User: A lone phenylalanine stands out at this largely helical site on the DUF2384 domain-containing protein from Oceanospirillaceae.

The target sequence is: MIDEWVPSTEGSAKISASELQQCLAVTALMAGDSSQAEQQLGEDTVKTLRSHIQLTEEQWQPALETFSADELFQLATFFTLAEMKFSGWQCGAKNPAIWIFRTLKRNGQLPEKDAIRHLKSLTDNRYIPYGSAL

The starting minibinder is: MNVVERLKEELKKASPEDKFYAIVAGTDLRLYERAMREKDYEMALPYLQNIMVLTKQMGLEEFAEEFQKIYDEIDKALQ

A model of the two together, with the target as the first chain:
Amino acid sequence: MIDEWVPSTEGSAKISASELQQCLAVTALMAGDSSQAEQQLGEDTVKTLRSHIQLTEEQWQPALETFSADELFQLATFFTLAEMKFSGWQCGAKNPAIWIFRTLKRNGQLPEKDAIRHLKSLTDNRYIPYGSAL
Amino acid sequence: MNVVERLKEELKKASPEDKFYAIVAGTDLRLYERAMREKDYEMALPYLQNIMVLTKQMGLEEFAEEFQKIYDEIDKALQ
């Protein structure tokens, strides 16, 4: 039996592309005062995004296919920083940034290694980018 | 050269302490350009706001002012 994490729109088990697009709109604020990013997203969006963190890579995959490489990297940046800065978002090996980086890698769309190295310097999560603690 | 092209060149010169801001700003510039090509003017505004935040963080206030003017023109047109 599959343990459904959020029964709200279960018919497709779909993560909302519009909520992920809102993450793109606030990634610059995440670099500075993340409370402004949290305020701009709103409590309902933050709760929905937080609940998506428990979903599997397969459940994330359809939503990620709708985004360009630039959008995917910005989303990975958002979730990497959100784990460090949003209360209750610590997720380690389940961080959606990992699914996003795997998507970029599978598509041959990885950003330059320097960009990934800089992002890794902003997190204590040893599983970012690809799910290996090395 | 237009302001976008000038900022792209300036971001290449970013100091080590501003490297992260430069990477994110470069991404926001490309997303802004895509939004404008697709005539998705409502989506362009958040990316312009991101660019203004990041250029101020990097001490590039003149760029932030130029992007503010673009933002205001688009916002007015969307009334």

How do they meet?

Expert: Binder helix 2 lies along the target's Asp70, Phe73, Gln74 and His118, while helix 3 covers target residues from Leu24 to Leu29. All structures and effects on binding here are computed predictions, not measurements. Each variant is compared with the baseline, the best design so far.

User: What does Asn50Asp do in binder helix 3?

Expert: It comes out far behind in the prediction. Asn50 hydrogen-bonds to the backbone of target Leu24, whereas aspartate keeps only the contact with Ala28. The likely problem is that a carboxylate cannot donate a hydrogen bond as an amide can.

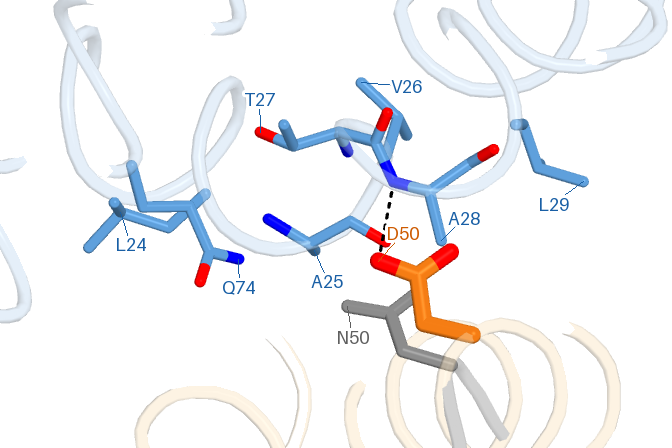
Asn50Asp near target Leu24 and Ala28, with the old side chain gray, the new one orange and target residues blue. These views use one predicted model apiece and draw its polar contacts as dashes; the text counts only contacts that most of the models share.

User: And Leu54Lys, a turn further along?

Expert: This also falls far behind. Lysine touches target Ala28 as leucine does, but the binder shifts, and helix 2 loses packing against Asp70 and Ala115. A long, charged side chain may fit poorly beside this alanine.

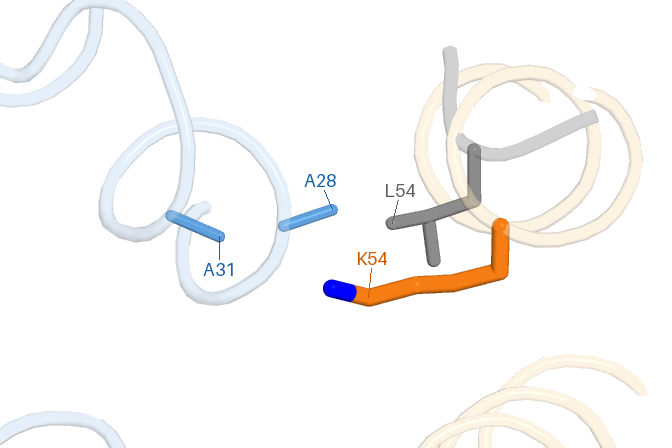
Leu54Lys beside target Ala28 and Ala31.

User: What about Pro46Met in the same helix?

Expert: The prediction puts it ahead, making it the baseline. Methionine keeps proline's contact with target Ala25 and extends to Gln40. The binder also shifts: its Lys19 gains a salt bridge to Glu112, and its Phe20 trades Ala31, Leu81 and Leu122 for Phe73. Either the reach or the repositioning could help.

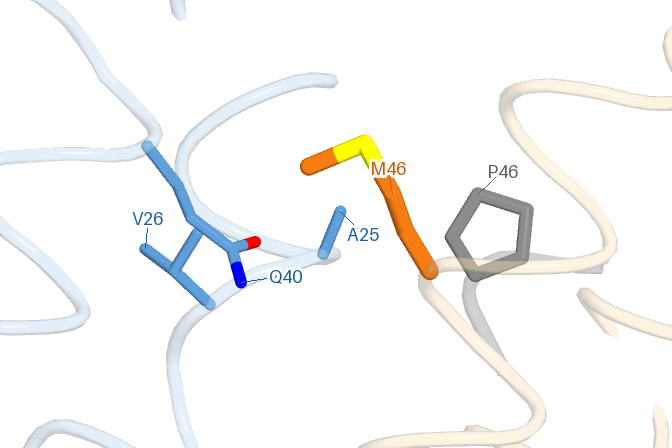
Pro46Met with target Ala25, Val26 and Gln40.

User: How does Leu54Asn fare?

Expert: It comes out ahead and is carried forward. Asparagine only grazes target Ala28, but binder Tyr47 gains contact with Leu24, and Gln49 and Asn50 gain hydrogen bonds, although Met46 leaves Gln40 and Tyr21 loses a bond to His118. Unlike lysine, a short, neutral residue may let the helix settle.

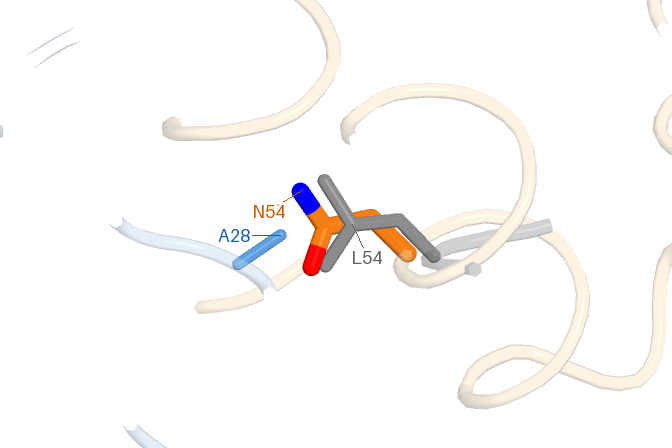
Leu54Asn beside target Ala28.

User: What happens with Asp28Asn/Asn50Gln?

Expert: The pair moves ahead and becomes the baseline. Binder Asn28 keeps aspartate's hydrogen bond to target Gln74. Gln50, longer than asparagine, extends its backbone hydrogen bonding to Val26 and Thr27, spanning target Leu24 through Ala28. That network is a plausible cause, but neither swap is tested alone.

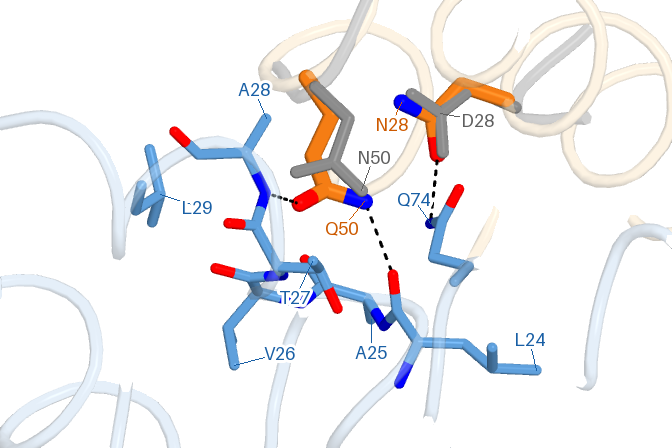
Asp28Asn/Asn50Gln with target Leu24 through Leu29 and Gln74.

User: And Tyr47Phe/Gln50Asn?

Expert: That lands far behind. Phenylalanine preserves tyrosine's packing on target Leu24 and Ala25, while the shorter Asn50 loses the bonds to Val26 and Thr27. This suggests that reach matters at position 50, though the missing tyrosine hydroxyl could contribute.

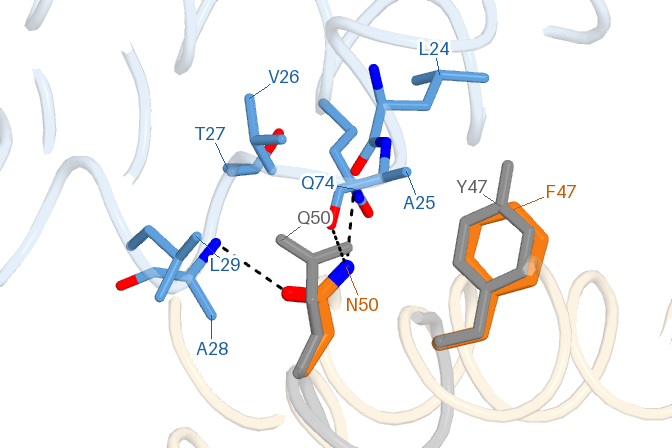
Tyr47Phe/Gln50Asn with target Leu24 through Leu29 and Gln74.

User: What does Tyr47His do?

Expert: In the prediction it trails by a wide margin. The smaller ring keeps target Ala25 but loses Leu24, and binder Gln50 loses its bond to the Val26 backbone. Reduced packing may be responsible on this baseline.

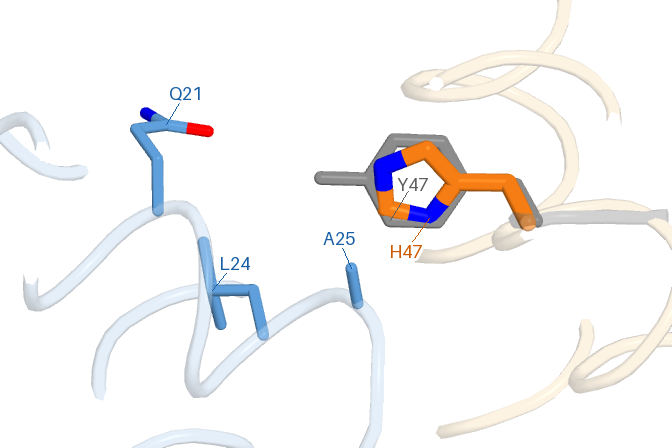
Tyr47His near target Gln21, Leu24 and Ala25.

User: In helix 2, how does Asn28Tyr/Arg30Lys do?

Expert: It comes out far behind. In the baseline, Asn28 bonds to target Gln74 and Arg30 pairs with Asp70. The variant has no reliable binding arrangement, so there are no new contacts to interpret.

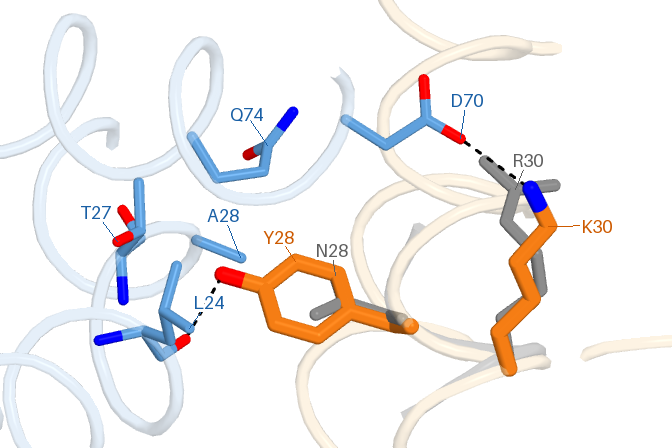
Asn28Tyr/Arg30Lys near target Asp70 and Gln74.

User: What about Gln50Leu?

Expert: This drops far behind too, with no dependable placement on the target. Leucine's side chain cannot replace glutamine's hydrogen bonds to the backbone from Leu24 to Ala28, which suggests that they anchor helix 3.

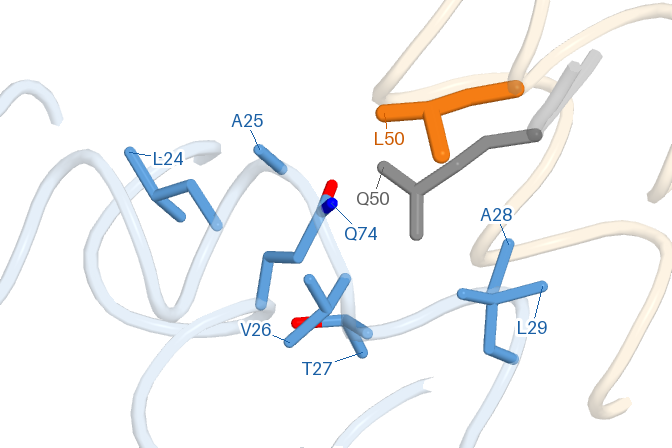
Gln50Leu with target Leu24 through Leu29.

User: And Lys19Gly, early in helix 2?

Expert: It comes out behind. Lysine packs against target Glu112 and forms a salt bridge with it, whereas glycine makes no lasting contact. Losing that pairing probably costs something, and glycine may also loosen the helix.

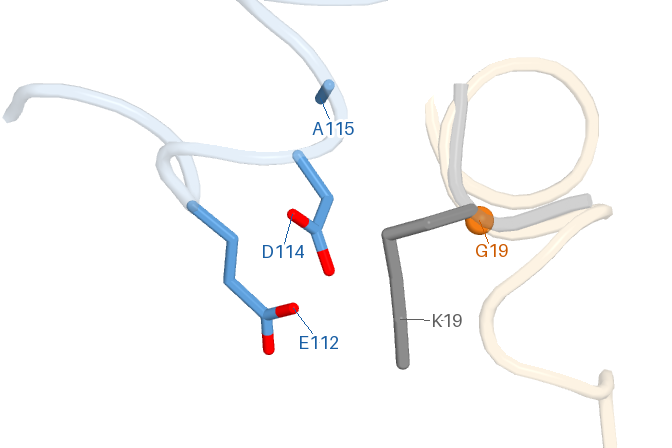
Lys19Gly near target Glu112, Asp114 and Ala115.

User: What does Arg30Lys do by itself?

Expert: It draws level, so the baseline stays. Lysine preserves the salt bridge to target Asp70. This points to the bulky tyrosine at binder position 28 as the likelier trouble in Asn28Tyr/Arg30Lys.

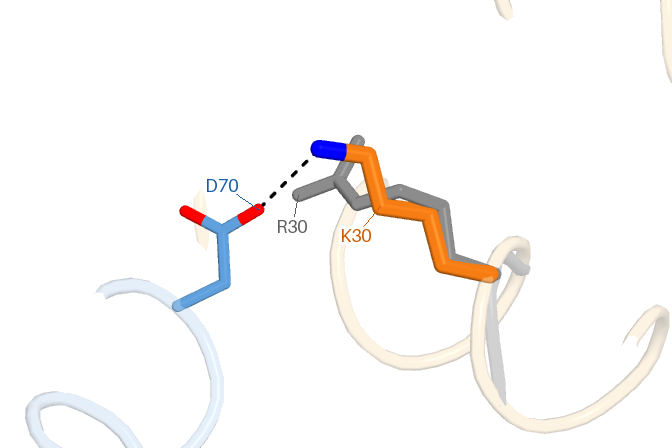
Arg30Lys beside target Asp70.

User: And Arg30His?

Expert: The prediction is again about even, and Arg30 stays. Histidine has no persistent target contact, so the salt bridge to Asp70 appears dispensable here.

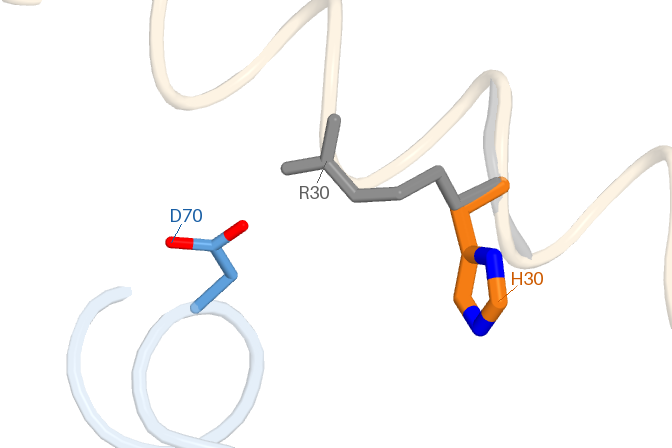
Arg30His beside target Asp70.

User: How about Lys8Arg/Val24Leu?

Expert: Together they come out ahead, forming the new baseline. Position 8, in helix 1, makes no stable target contact with either residue. In helix 2, leucine rests against target Phe73 and Gln74, which valine only brushes. Binder Phe20 regains Leu122, and Arg30 adds Ser68 and Glu71. Fuller packing may help, though neither swap is isolated.

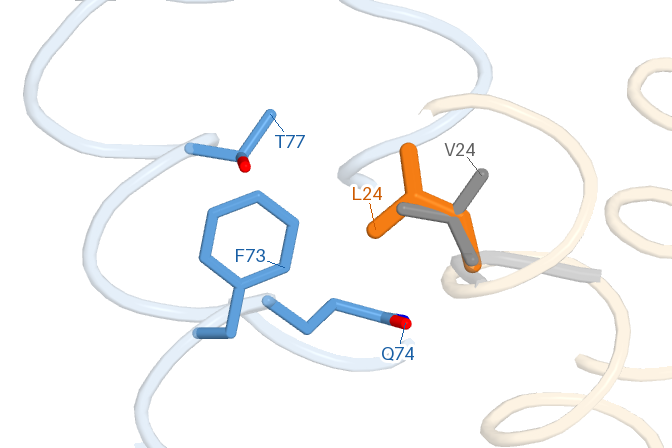
Val24Leu with target Phe73, Gln74 and Thr77.

User: What comes of Tyr21Trp/Thr27Asp?

Expert: The variant finishes far behind. Tryptophan gives up tyrosine's hydrogen bond and packing with target His118 for contacts with Ala31 and Leu122. Aspartate keeps threonine's contacts and bonds to Gln74, but puts negative charge beside Asp70. The binder shifts, and Lys19 loses Glu112. Repulsion, the lost His118 bond or both could be responsible.

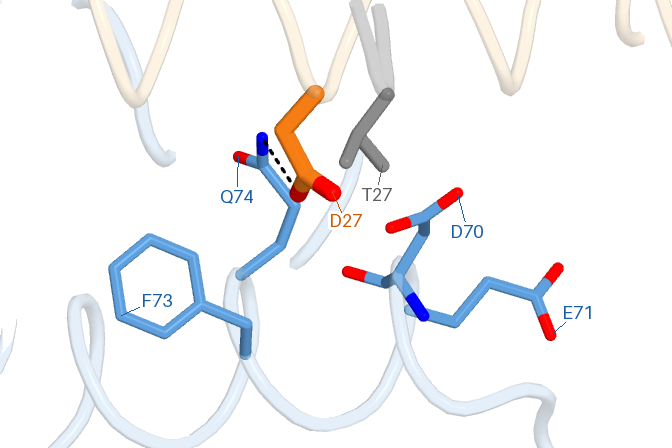
Thr27Asp among target Asp70, Glu71, Phe73 and Gln74.

User: And Pro16Val/Tyr47His?

Expert: It comes out roughly level and is not kept. Valine in helix 2 packs against target Asp114, which proline hardly reaches. His47 touches both Leu24 and Ala25, where this baseline's tyrosine touches only Ala25, while Gln50 again loses its Val26 bond. Histidine's effect may depend on its surroundings, or valine may offset a cost.

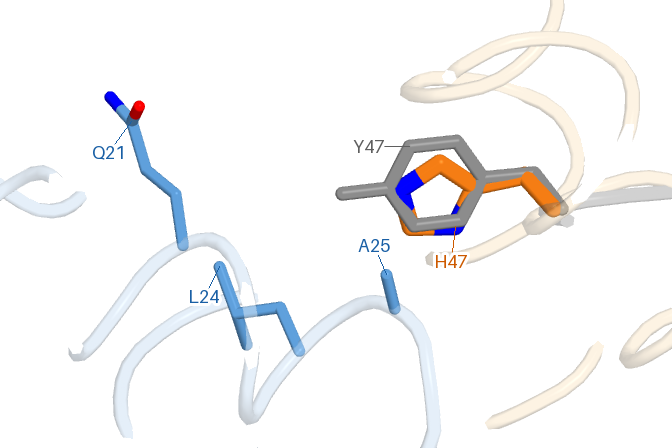
Tyr47His with target Gln21, Leu24 and Ala25.

User: What about Ile23Tyr/Asn28Leu?

Expert: The prediction places it behind. Tyrosine keeps isoleucine's contact with target Phe73, adds Pro111 and Ala115, and hydrogen-bonds to Glu112. However, Leu28 only packs on Gln74 where asparagine bonds to it, and binder Leu24 loses Phe73. Those losses may outweigh the additions, though the swaps cannot be separated.

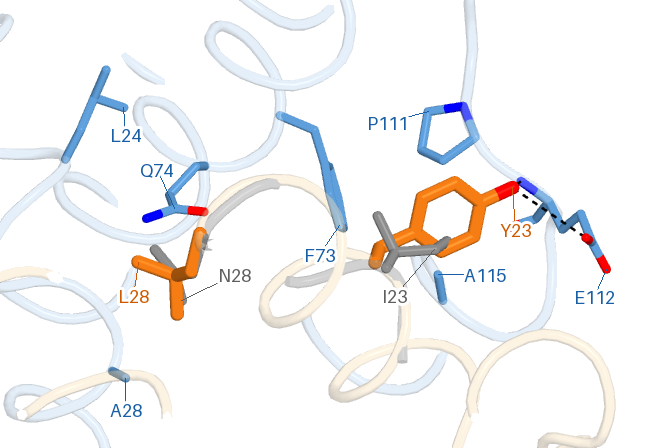
Ile23Tyr/Asn28Leu with target Phe73, Gln74, Pro111, Glu112 and Ala115.

User: How does the binder's Leu24Gln fare?

Expert: It ties, more or less, and leucine stays. Glutamine loses the packing on target Phe73 and only skims Ala28, Gln74 and Thr77. The contacts do not explain the tie, which weakens the case that leucine's packing drives the earlier gain.

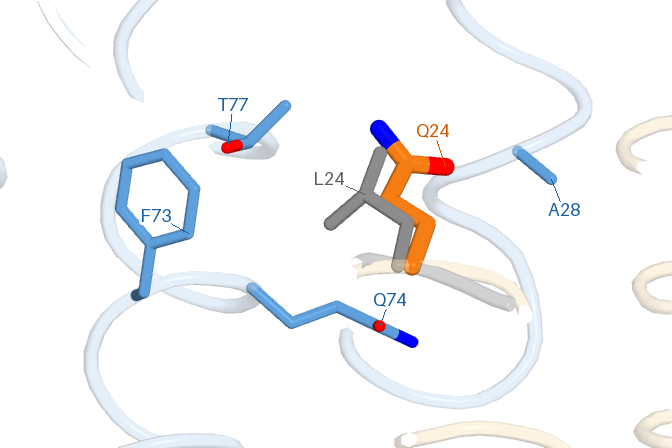
Leu24Gln near target Ala28, Phe73, Gln74 and Thr77.

User: Which design is best overall?

Expert: It carries Lys8Arg/Val24Leu/Asp28Asn/Pro46Met/Asn50Gln/Leu54Asn and comes out far ahead of the start, with a confidently predicted interface.

Its sequence is: MNVVERLREELKKASPEDKFYAILAGTNLRLYERAMREKDYEMALMYLQQIMVNTKQMGLEEFAEEFQKIYDEIDKALQ

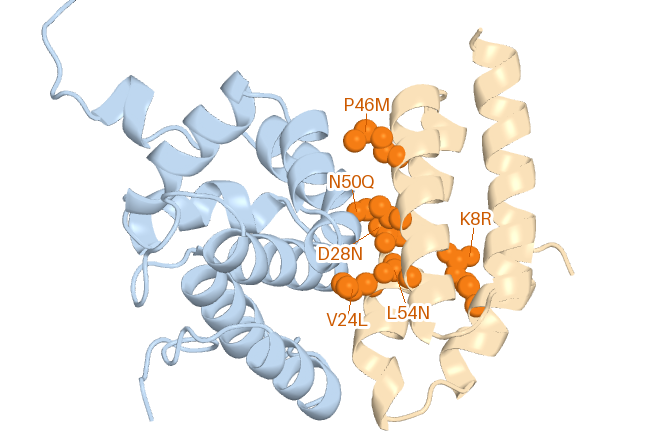
The final complex, with the target pale blue, the binder pale orange and side chains that differ from the start as orange spheres.

User: So what does this target want from a binder?

Expert: Most clearly, the predictions favor an amide at binder position 50, preferably glutamine, bonding to the target backbone from Leu24 to Ala28. Aspartate and leucine fare badly there. Nearby, they favor methionine at 46 reaching Ala25 and Gln40, tyrosine as the safer choice at 47, and a small, neutral residue rather than lysine at 54.

On helix 2, they favor Lys19 opposite target Glu112 and, less certainly, a small hydrogen-bonding residue at 28 for Gln74 and Tyr21 against His118. Binder Phe20 sits among target Phe73, His118 and Leu122, and Arg34 pairs with Glu71, though neither is tested by a swap. Positions 24 and 30 tolerate some change. Paired swaps suggest avoiding bulky or hydrophobic residues at 28 and negative charge at 27, beside the target's Asp70.